# Supplementary Note: Stepwise mutation of a nanobody against the ribonuclease VapC

The target was the ribonuclease VapC from Synechococcales; the binder was a nanobody. Residues are numbered sequentially along each chain.

Target sequence: MSLPLALDTNVLVRLLTNDDPEQAERAAHLIDGSSACFVPITVTLELEWVLRGAYRLSPEVVIRAFEGLMAIPQVHLEHDDQVLNALEWHRHGLDFADSLHLARSEGCRALISFDRSLARCAAGLGLTPAVEEP

Starting nanobody sequence: QVQLVESGGGLVQAGGSLRLSCAASGSISNIFRMGWYRQAPGKQRELVAVIISGTQKVYADSVEGRSTISSDNAKNTVYLQLSSLKPEDTAVYYCNALVFSSGGERPLYNYWGQGTQVTVSS

Computed backbone of the complex, before any changes:
Amino acid sequence: MSLPLALDTNVLVRLLTNDDPEQAERAAHLIDGSSACFVPITVTLELEWVLRGAYRLSPEVVIRAFEGLMAIPQVHLEHDDQVLNALEWHRHGLDFADSLHLARSEGCRALISFDRSLARCAAGLGLTPAVEEP
Amino acid sequence: QVQLVESGGGLVQAGGSLRLSCAASGSISNIFRMGWYRQAPGKQRELVAVIISGTQKVYADSVEGRSTISSDNAKNTVYLQLSSLKPEDTAVYYCNALVFSSGGERPLYNYWGQGTQVTVSS
Repeated sequence: MSLPLALDTNVLVRLLTNDDPEQAERAAHLIDGSSACFVPITVTLELEWVLRGAYRLSPEVVIRAFEGLMAIPQVHLEHDDQVLNALEWHRHGLDFADSLHLARSEGCRALISFDRSLARCAAGLGLTPAVEEP
Repeated sequence: QVQLVESGGGLVQAGGSLRLSCAASGSISNIFRMGWYRQAPGKQRELVAVIISGTQKVYADSVEGRSTISSDNAKNTVYLQLSSLKPEDTAVYYCNALVFSSGGERPLYNYWGQGTQVTVSS
């Protein structure tokens, strides 16, 4: 058993968008031939930002892209249970980065933010920890 | 296994139109994107148009305003309507699909058709 391969954001972007067909084919071949691939949580965060910002993909399409990646048996996202929660909250209208920050704040007394919309949305969804202003 | 079958290529006069189609068959659950790429002699394969998640359309700048991609999801088929064709559009047009596997199999995820030739004469 070899150690897992870590996948950078651009590898996943190539696979999902095929904007560079040669690199996309190399990415797919690598993943298909690997026993284990790892996606750091910082890459998860960046991937959403790139897909939304550079490729103008809707939240629904971005969520489906993550669900597809997570369904690949050899692909493992760091803290995948927290990523799943963040995706579900994103589906209900919360910004993905905010959702992931909140999911990663598990075990904290509160997430402190000046963003009142975030606080209202999180409270309305019954999420923990609470989102509070200083 | 996924198979992609292109049709609709051929010879057309400059200024004319063509409709390409690509039908997907086989283990086709979880198609994430389908679309069209092209390769002219001596050039790299390039994007023409894709549909992502059956809903979002992306076009290359070179064909924007002259192309329309559409889908018939019941038939797992995508179409590319090309209009105002130029000699520079001459290429082999390839269908492509990204299919996410489920259930633990390890197929190729990025599938290509065999290509269909489009030739635009002046």

All effects on binding described here were computed, by scoring interfaces in predicted structures, and none was measured.

## 1. Phe32→Trp

The first mutation, Phe32→Trp in CDR1, scored below the starting design, which remained the running best. Phe32 of the binder had packed against Leu16, Val61, Arg64 and Ala65 on the target's helices. With Trp32 the binder could not be placed reliably, so no replacement contacts can be described. Trp is larger than Phe, and its extra bulk may have suited this mostly nonpolar site less well.

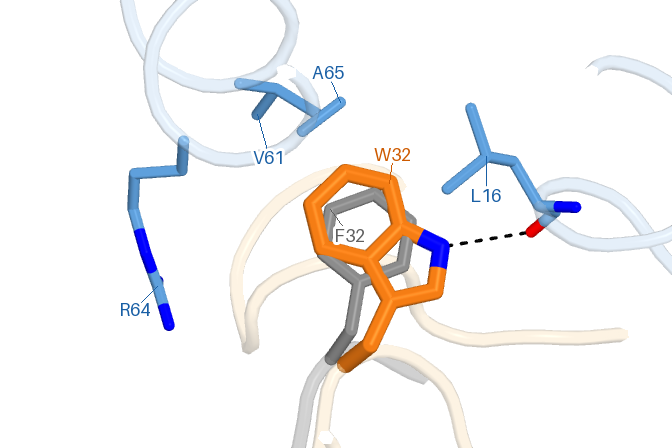
Close-up of Phe32→Trp, with the old side chain in gray, the new one in orange and target residues Leu16, Val61, Arg64 and Ala65 in blue. Dashes in these pictures mark polar contacts in a single prediction; the text goes by what most predictions agree on, which may be fewer bonds.

## 2. Ser102→Thr

Ser102→Thr, in CDR3, was predicted to be strongly harmful, and the starting design was kept. Ser102 had no lasting contact with the target, and the predicted placement of the Thr102 variant was unreliable. Thr adds only one methyl group to Ser, and the contacts do not explain so large an effect.

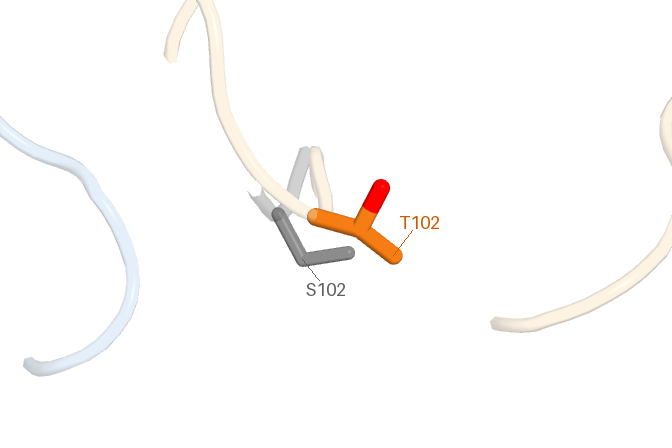
Close-up of Ser102→Thr, with no target residue close enough to be drawn.

## 3. Arg33→Pro/Asn96→Phe/Arg106→Met

This triple mutation, one change in CDR1 and two in CDR3, was expected to reduce affinity greatly; none of it was carried forward. In the running best, the side chain of Arg33 hydrogen-bonded to the backbone of target Leu15 and Leu16 and packed against Thr17 and Asn18. Asn96 hydrogen-bonded to Asn18, and the Arg106 side chain to the backbone of Asp32. The new side chains, Pro, Phe and Met, cannot form such hydrogen bonds, and their combined loss may have contributed. The model gave no dependable placement, and the three effects cannot be separated.

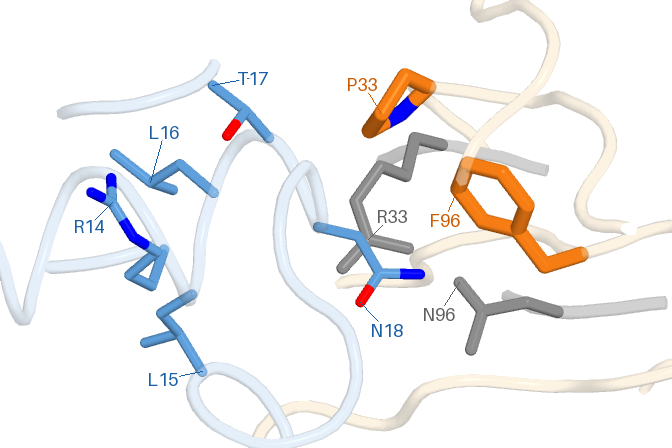
Close-up of Arg33→Pro and Asn96→Phe, with target residues Arg14, Leu15, Leu16, Thr17 and Asn18.

## 4. Glu105→Ser

Predicted affinity decreased sharply with Glu105→Ser in CDR3, so the starting design was still the running best. Glu105 had made no stable contact with the target. The mutation removed a negative charge and shortened the side chain, but the complex was not predicted with confidence, and the contacts offer no explanation for the drop.

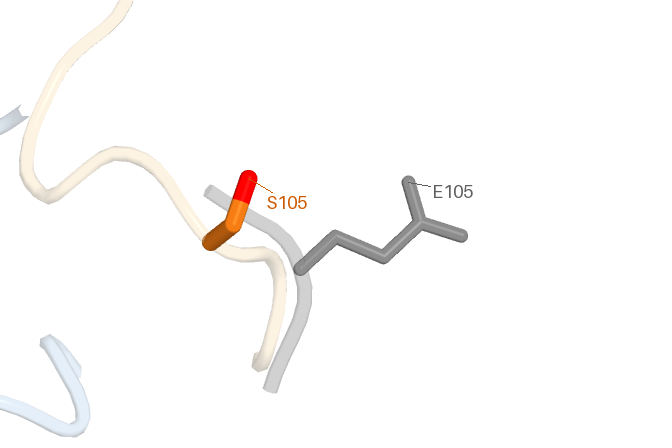
Close-up of Glu105→Ser, with no target residue close enough to be drawn.

## 5. Phe100→Tyr

Phe100→Tyr, also in CDR3, scored far below the running best and was not kept. Phe100 had packed against target Leu16, Gly68 and Ile72, a nonpolar surface. Tyr keeps the aromatic ring but adds a polar hydroxyl, which may have been poorly accommodated there. The variant's own contacts could not be established, because its predicted placement was uncertain.

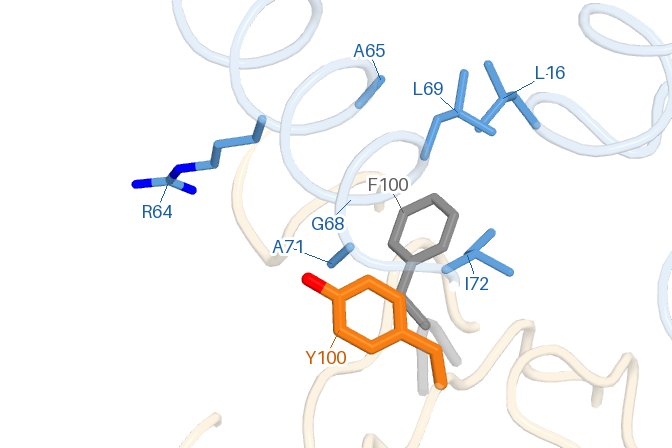
Close-up of Phe100→Tyr, with target residues including Leu16, Gly68, Leu69 and Ile72.

## 6. Ser53→Ala/Pro107→Ser/Leu108→Arg

Together, Ser53→Ala in CDR2 and Pro107→Ser/Leu108→Arg in CDR3 scored above the starting design, and the triple mutant became the running best. Ser53 had packed against target Val61; Ala53 packed against Val61 and Arg64, and its backbone hydrogen-bonded to Arg64. Pro107 and Leu108 had each made only marginal contact with Asp32. Afterward, the backbone of Ser107 hydrogen-bonded to Asp32, while Arg108 formed a salt bridge with Glu25. The pairing of opposite charges is one plausible contributor, but the gain cannot be assigned to any single mutation.

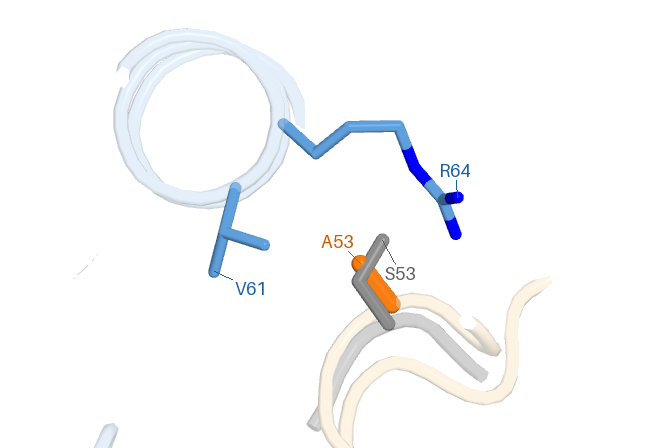
Close-up of Ser53→Ala, with target residues Val61 and Arg64.

## 7. Phe32→Val/Ala53→Tyr/Ser107→Tyr

Applied to the new running best, this combination was predicted to be severely harmful and was dropped. Phe32 had covered Leu16, Val61, Arg64 and Ala65 of the target; Ala53 had contacted Val61 and Arg64; and the Ser107 backbone had hydrogen-bonded to Asp32. Val is smaller than Phe and not aromatic, whereas Tyr is much bulkier than Ala or Ser. These changes in size may have disturbed the fit, although no trustworthy placement was obtained and the contributions remain mixed.

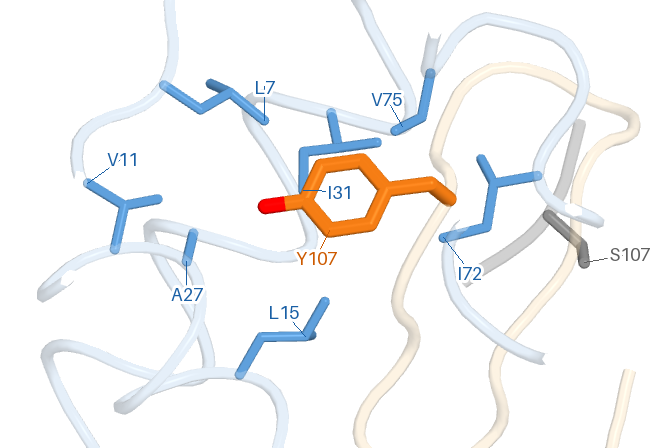
Close-up of Ser107→Tyr, laid onto the earlier design's pose, with target residues including Leu15, Ile31, Ile72 and Val75.

## 8. Leu98→Trp/Phe100→Gln/Arg108→Val

These three CDR3 mutations were expected to reduce affinity greatly, and the step 6 design stayed in place. Leu98 had packed against target Leu15 and Leu16, Phe100 against Leu16, Gly68, Leu69 and Ile72, and Arg108 had paired with Glu25. The changes brought in a bulkier ring system, a polar side chain in a nonpolar area and the loss of a positive charge. The polar Gln100 is a likely contributor, but the mutations were not tested separately, and the variant's contacts could not be resolved.

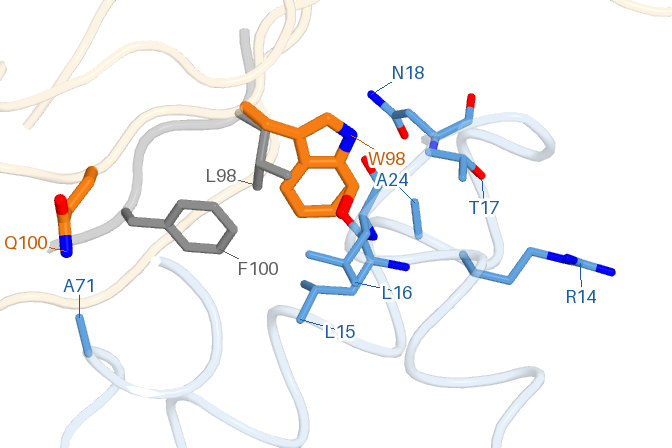
Close-up of Leu98→Trp and Phe100→Gln, with target residues including Leu15, Leu16, Thr17 and Asn18.

## 9. Ile52→Leu

The single CDR2 mutation Ile52→Leu increased predicted affinity and was carried forward as the running best. Ile52 had packed against target Val61, whereas Leu52 reached both Leu57 and Val61. Elsewhere, Arg106 of the binder gained packing against Gln74. Ile and Leu are equal in size and similarly nonpolar, so the different branching of Leu may simply have fitted this patch better.

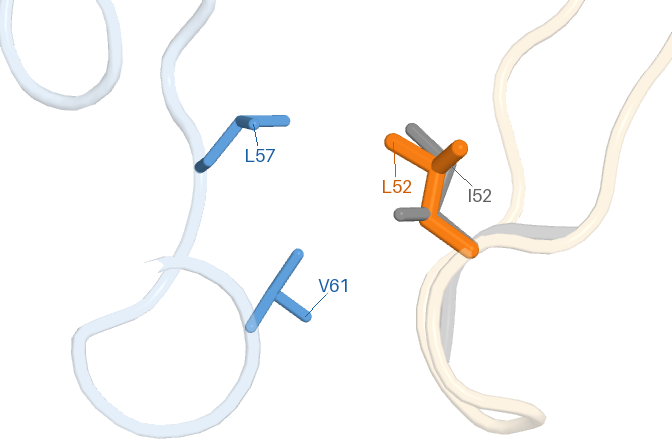
Close-up of Ile52→Leu, with target residues Leu57 and Val61.

## 10. Arg33→Pro/Asn96→His/Ser101→Asp

Measured against the step 9 design, this combination scored far lower and was rejected. Pro33 still packed against target Leu16 and Thr17 but lost Arg33's hydrogen bonds to the backbone of Leu15 and Leu16. His96 kept the hydrogen bond to Asn18 and also packed against it. Asp101 made no steady contact, where Ser101 had only brushed Ala71. Tyr109 gained a hydrogen bond to Asp32, but Leu52 lost Val61, Leu98 lost Leu16, and Arg106 lost its hydrogen bond to the Asp32 backbone. These scattered losses suggest a looser interface, without showing which mutation was responsible.

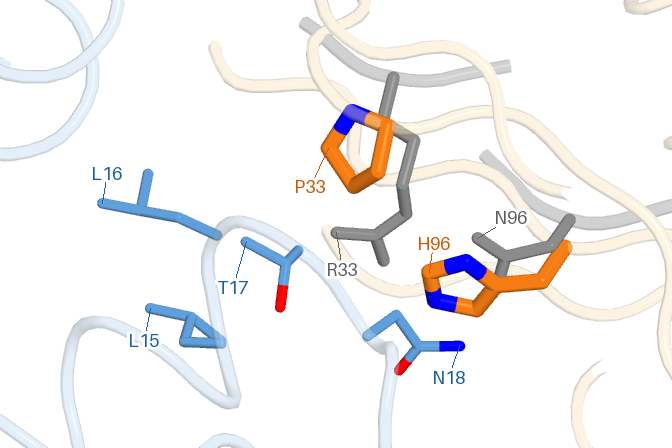
Close-up of Arg33→Pro and Asn96→His, with target residues Leu15, Leu16, Thr17 and Asn18.

## 11. Asn30→Gln/Phe32→Tyr/Leu52→Val

This set, spanning CDR1 and CDR2, was predicted to be harmless: it scored about level with the running best, which was retained. Gln30, like Asn30, only grazed target Arg64. Tyr32 kept its packing against Leu16, Arg64 and Ala65, and exchanged packing on Val61 for a hydrogen bond to that residue's backbone. Val52, shorter than Leu52, kept Val61 but lost Leu57. The new hydrogen bond may have offset the lost packing.

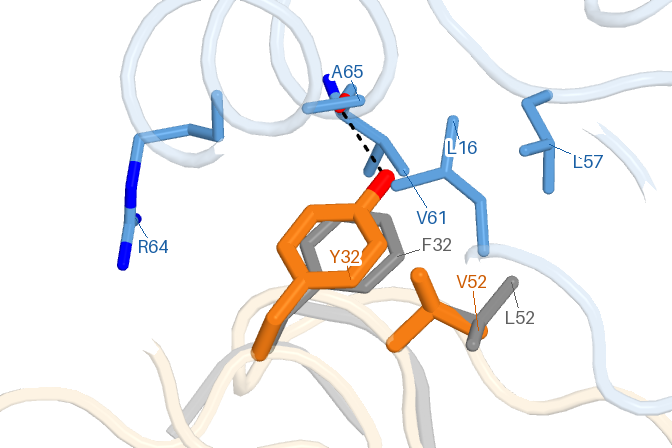
Close-up of Phe32→Tyr and Leu52→Val, with target residues Leu16, Leu57, Val61, Arg64 and Ala65.

## 12. Tyr109→Leu

Tyr109→Leu in CDR3 scored far above the step 9 design and replaced it as the running best. Tyr109 had packed against target Ala28, Ile31, Asp32 and Ile72, and its side chain had hydrogen-bonded to the Asp32 backbone and to Gln74. Leu109 packed only against Ile31 and Ile72, with its own backbone hydrogen-bonded to Asp32. A wholly nonpolar side chain may suit the two isoleucines better, but the shorter list of contacts does not itself account for such a large gain.

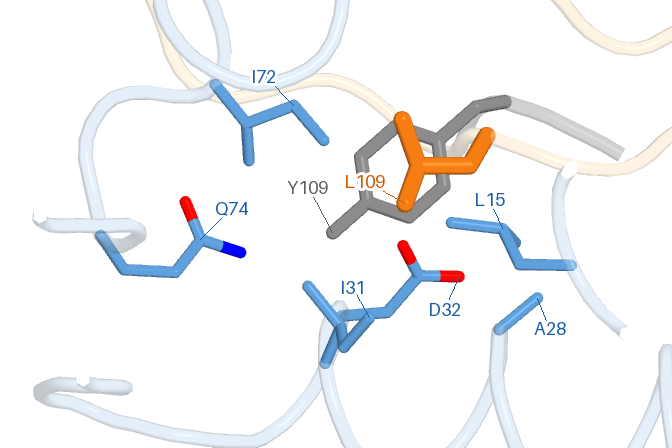
Close-up of Tyr109→Leu, with target residues including Ala28, Ile31, Asp32, Ile72 and Gln74.

## 13. Phe32→Trp/Arg33→Asn/Ala53→Ser

Predicted affinity decreased with this combination, and the step 12 design was kept. Trp32 retained all of Phe32's packing and added a hydrogen bond to the backbone of target Leu16. Asn33 kept only the hydrogen bond to the Leu16 backbone. Ser53 packed against Val61 and hydrogen-bonded to Arg64 through its side chain instead of its backbone. Leu47 gained Asp19 and Leu109 gained Ala28, while Leu98 lost Leu16 and Asn110 lost a hydrogen bond to Glu25. The bulk of Trp32 may again have been unfavorable, as in step 1, but this set does not isolate it.

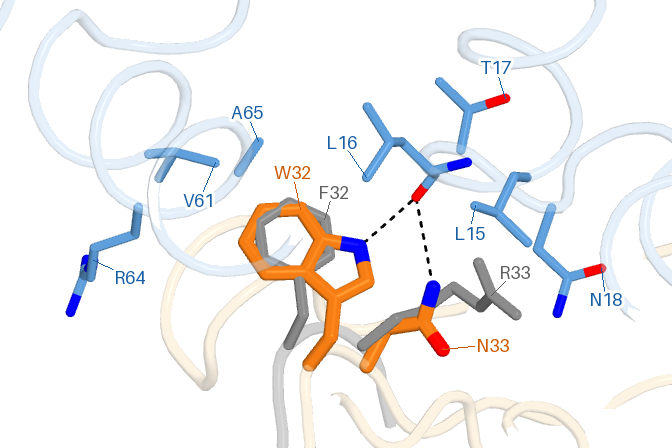
Close-up of Phe32→Trp and Arg33→Asn, with target residues including Leu16, Asn18, Val61 and Arg64.

## 14. Phe32→Leu/Leu98→Val/Phe100→Ile

This all-nonpolar combination was predicted to be highly harmful and was not carried forward. In the running best, Phe32 packed against target Leu16, Val61, Arg64 and Ala65; Leu98 against Leu15 and Leu16; and Phe100 against Leu16, Gly68, Leu69 and Ile72. The replacements stayed greasy but removed two aromatic rings and shortened Leu98. Lost aromatic surface is a reasonable explanation, though the variant had no reliable placement and the three effects are entangled.

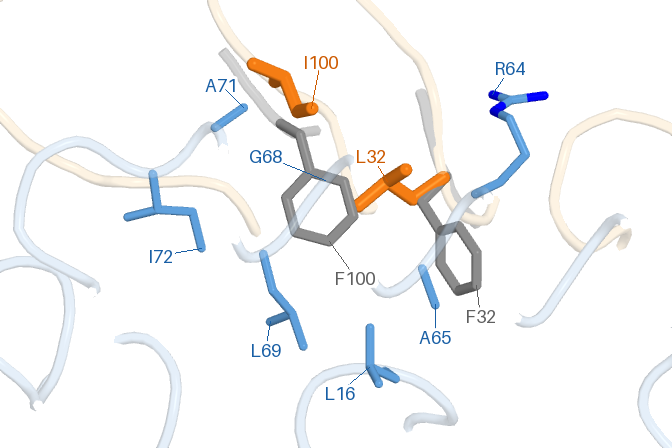
Close-up of Phe32→Leu and Phe100→Ile, laid onto the earlier design's pose, with target residues including Leu16, Arg64, Leu69 and Ile72.

## 15. Phe32→Arg

On its own, Phe32→Arg scored far below the running best, which was left unchanged. The binder was predicted in a different position, where Arg32 formed salt bridges with target Asp80 and Asp81 instead of covering Leu16, Val61, Arg64 and Ala65. A positive charge is ill suited to that largely nonpolar site, which already contains Arg64, and this may have favored the move toward acidic residues.

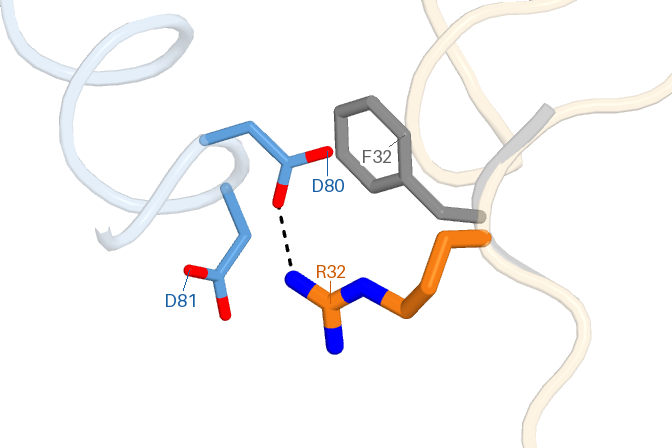
Close-up of Phe32→Arg, with the old binder laid onto the new pose and target residues Asp80 and Asp81.

## 16. Arg33→Leu

Arg33→Leu was close to neutral, and the step 12 design was retained. Leu33 packed against target Thr17 but lost Arg33's hydrogen bonds to the backbone of Leu15 and Leu16 and its packing on Asn18. Gln56 also lost its hydrogen bond to Ser58 and its packing on Val61, and Asn110 its hydrogen bond to Glu25. The contacts alone would suggest a decrease, so they do not explain why the score held.

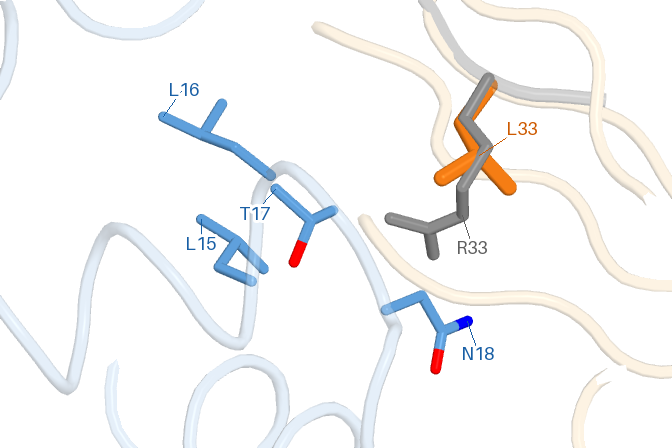
Close-up of Arg33→Leu, with target residues Leu15, Leu16, Thr17 and Asn18.

## Final design

The best design overall was that of step 12, predicted with confidence and scoring far above the start. It carried Ile52→Leu/Ser53→Ala/Pro107→Ser/Leu108→Arg/Tyr109→Leu.

Final nanobody sequence: QVQLVESGGGLVQAGGSLRLSCAASGSISNIFRMGWYRQAPGKQRELVAVILAGTQKVYADSVEGRSTISSDNAKNTVYLQLSSLKPEDTAVYYCNALVFSSGGERSRLNYWGQGTQVTVSS

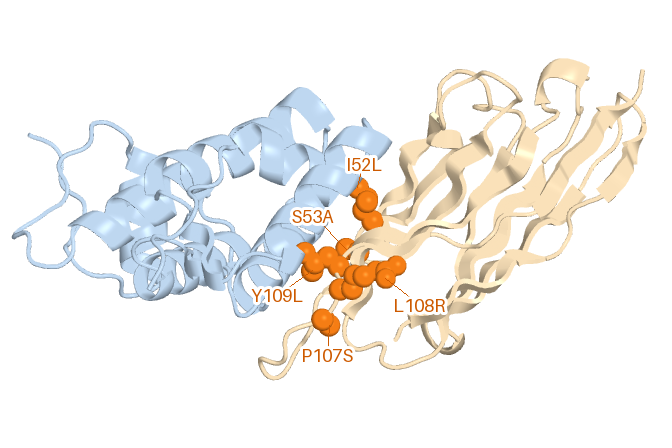
The whole final complex, with the target in pale blue, the binder in pale orange and the side chains that differ from the start as orange spheres.

## What this target is predicted to want from a binder

The predictions favored a nonpolar core with hydrogen bonds around it. At position 32, facing Leu16, Val61, Arg64 and Ala65, Phe was preferred. Tyr was tolerated within a neutral combination, Trp scored lower, and Arg was strongly disfavored; Val and Leu appeared only in failed combinations. Position 100, against Leu16, Gly68, Leu69 and Ile72, was stricter: even Tyr was strongly disfavored. Leu98 is best kept, although its replacements were never tested alone.

Leu was favored at position 52, beside Leu57 and Val61, and especially at position 109, beside Ile31 and Ile72. A small Ala at position 53 belonged to a favorable combination, as did Ser107 and Arg108, but their separate values are unknown. The salt bridge from Arg108 to Glu25 was also absent from the final interface, where Asn110 and Trp112 hydrogen-bonded to Glu25 instead.

Around this core, Tyr37 and Asn96 hydrogen-bonded to Asn18, Gln56 to Ser58 and the Arg56 backbone, and Arg106 to the backbone of Asp32 and Ser34. These polar side chains are sensible to keep, though none was tested alone. Arg33 appeared replaceable by Leu, while Pro occurred there only in failed combinations. Ser102 and Glu105 are best left unchanged despite lacking steady target contacts. Overall, the predictions advise against placing charge at position 32, adding polarity at position 100, or judging a mutation by its number of contacts alone.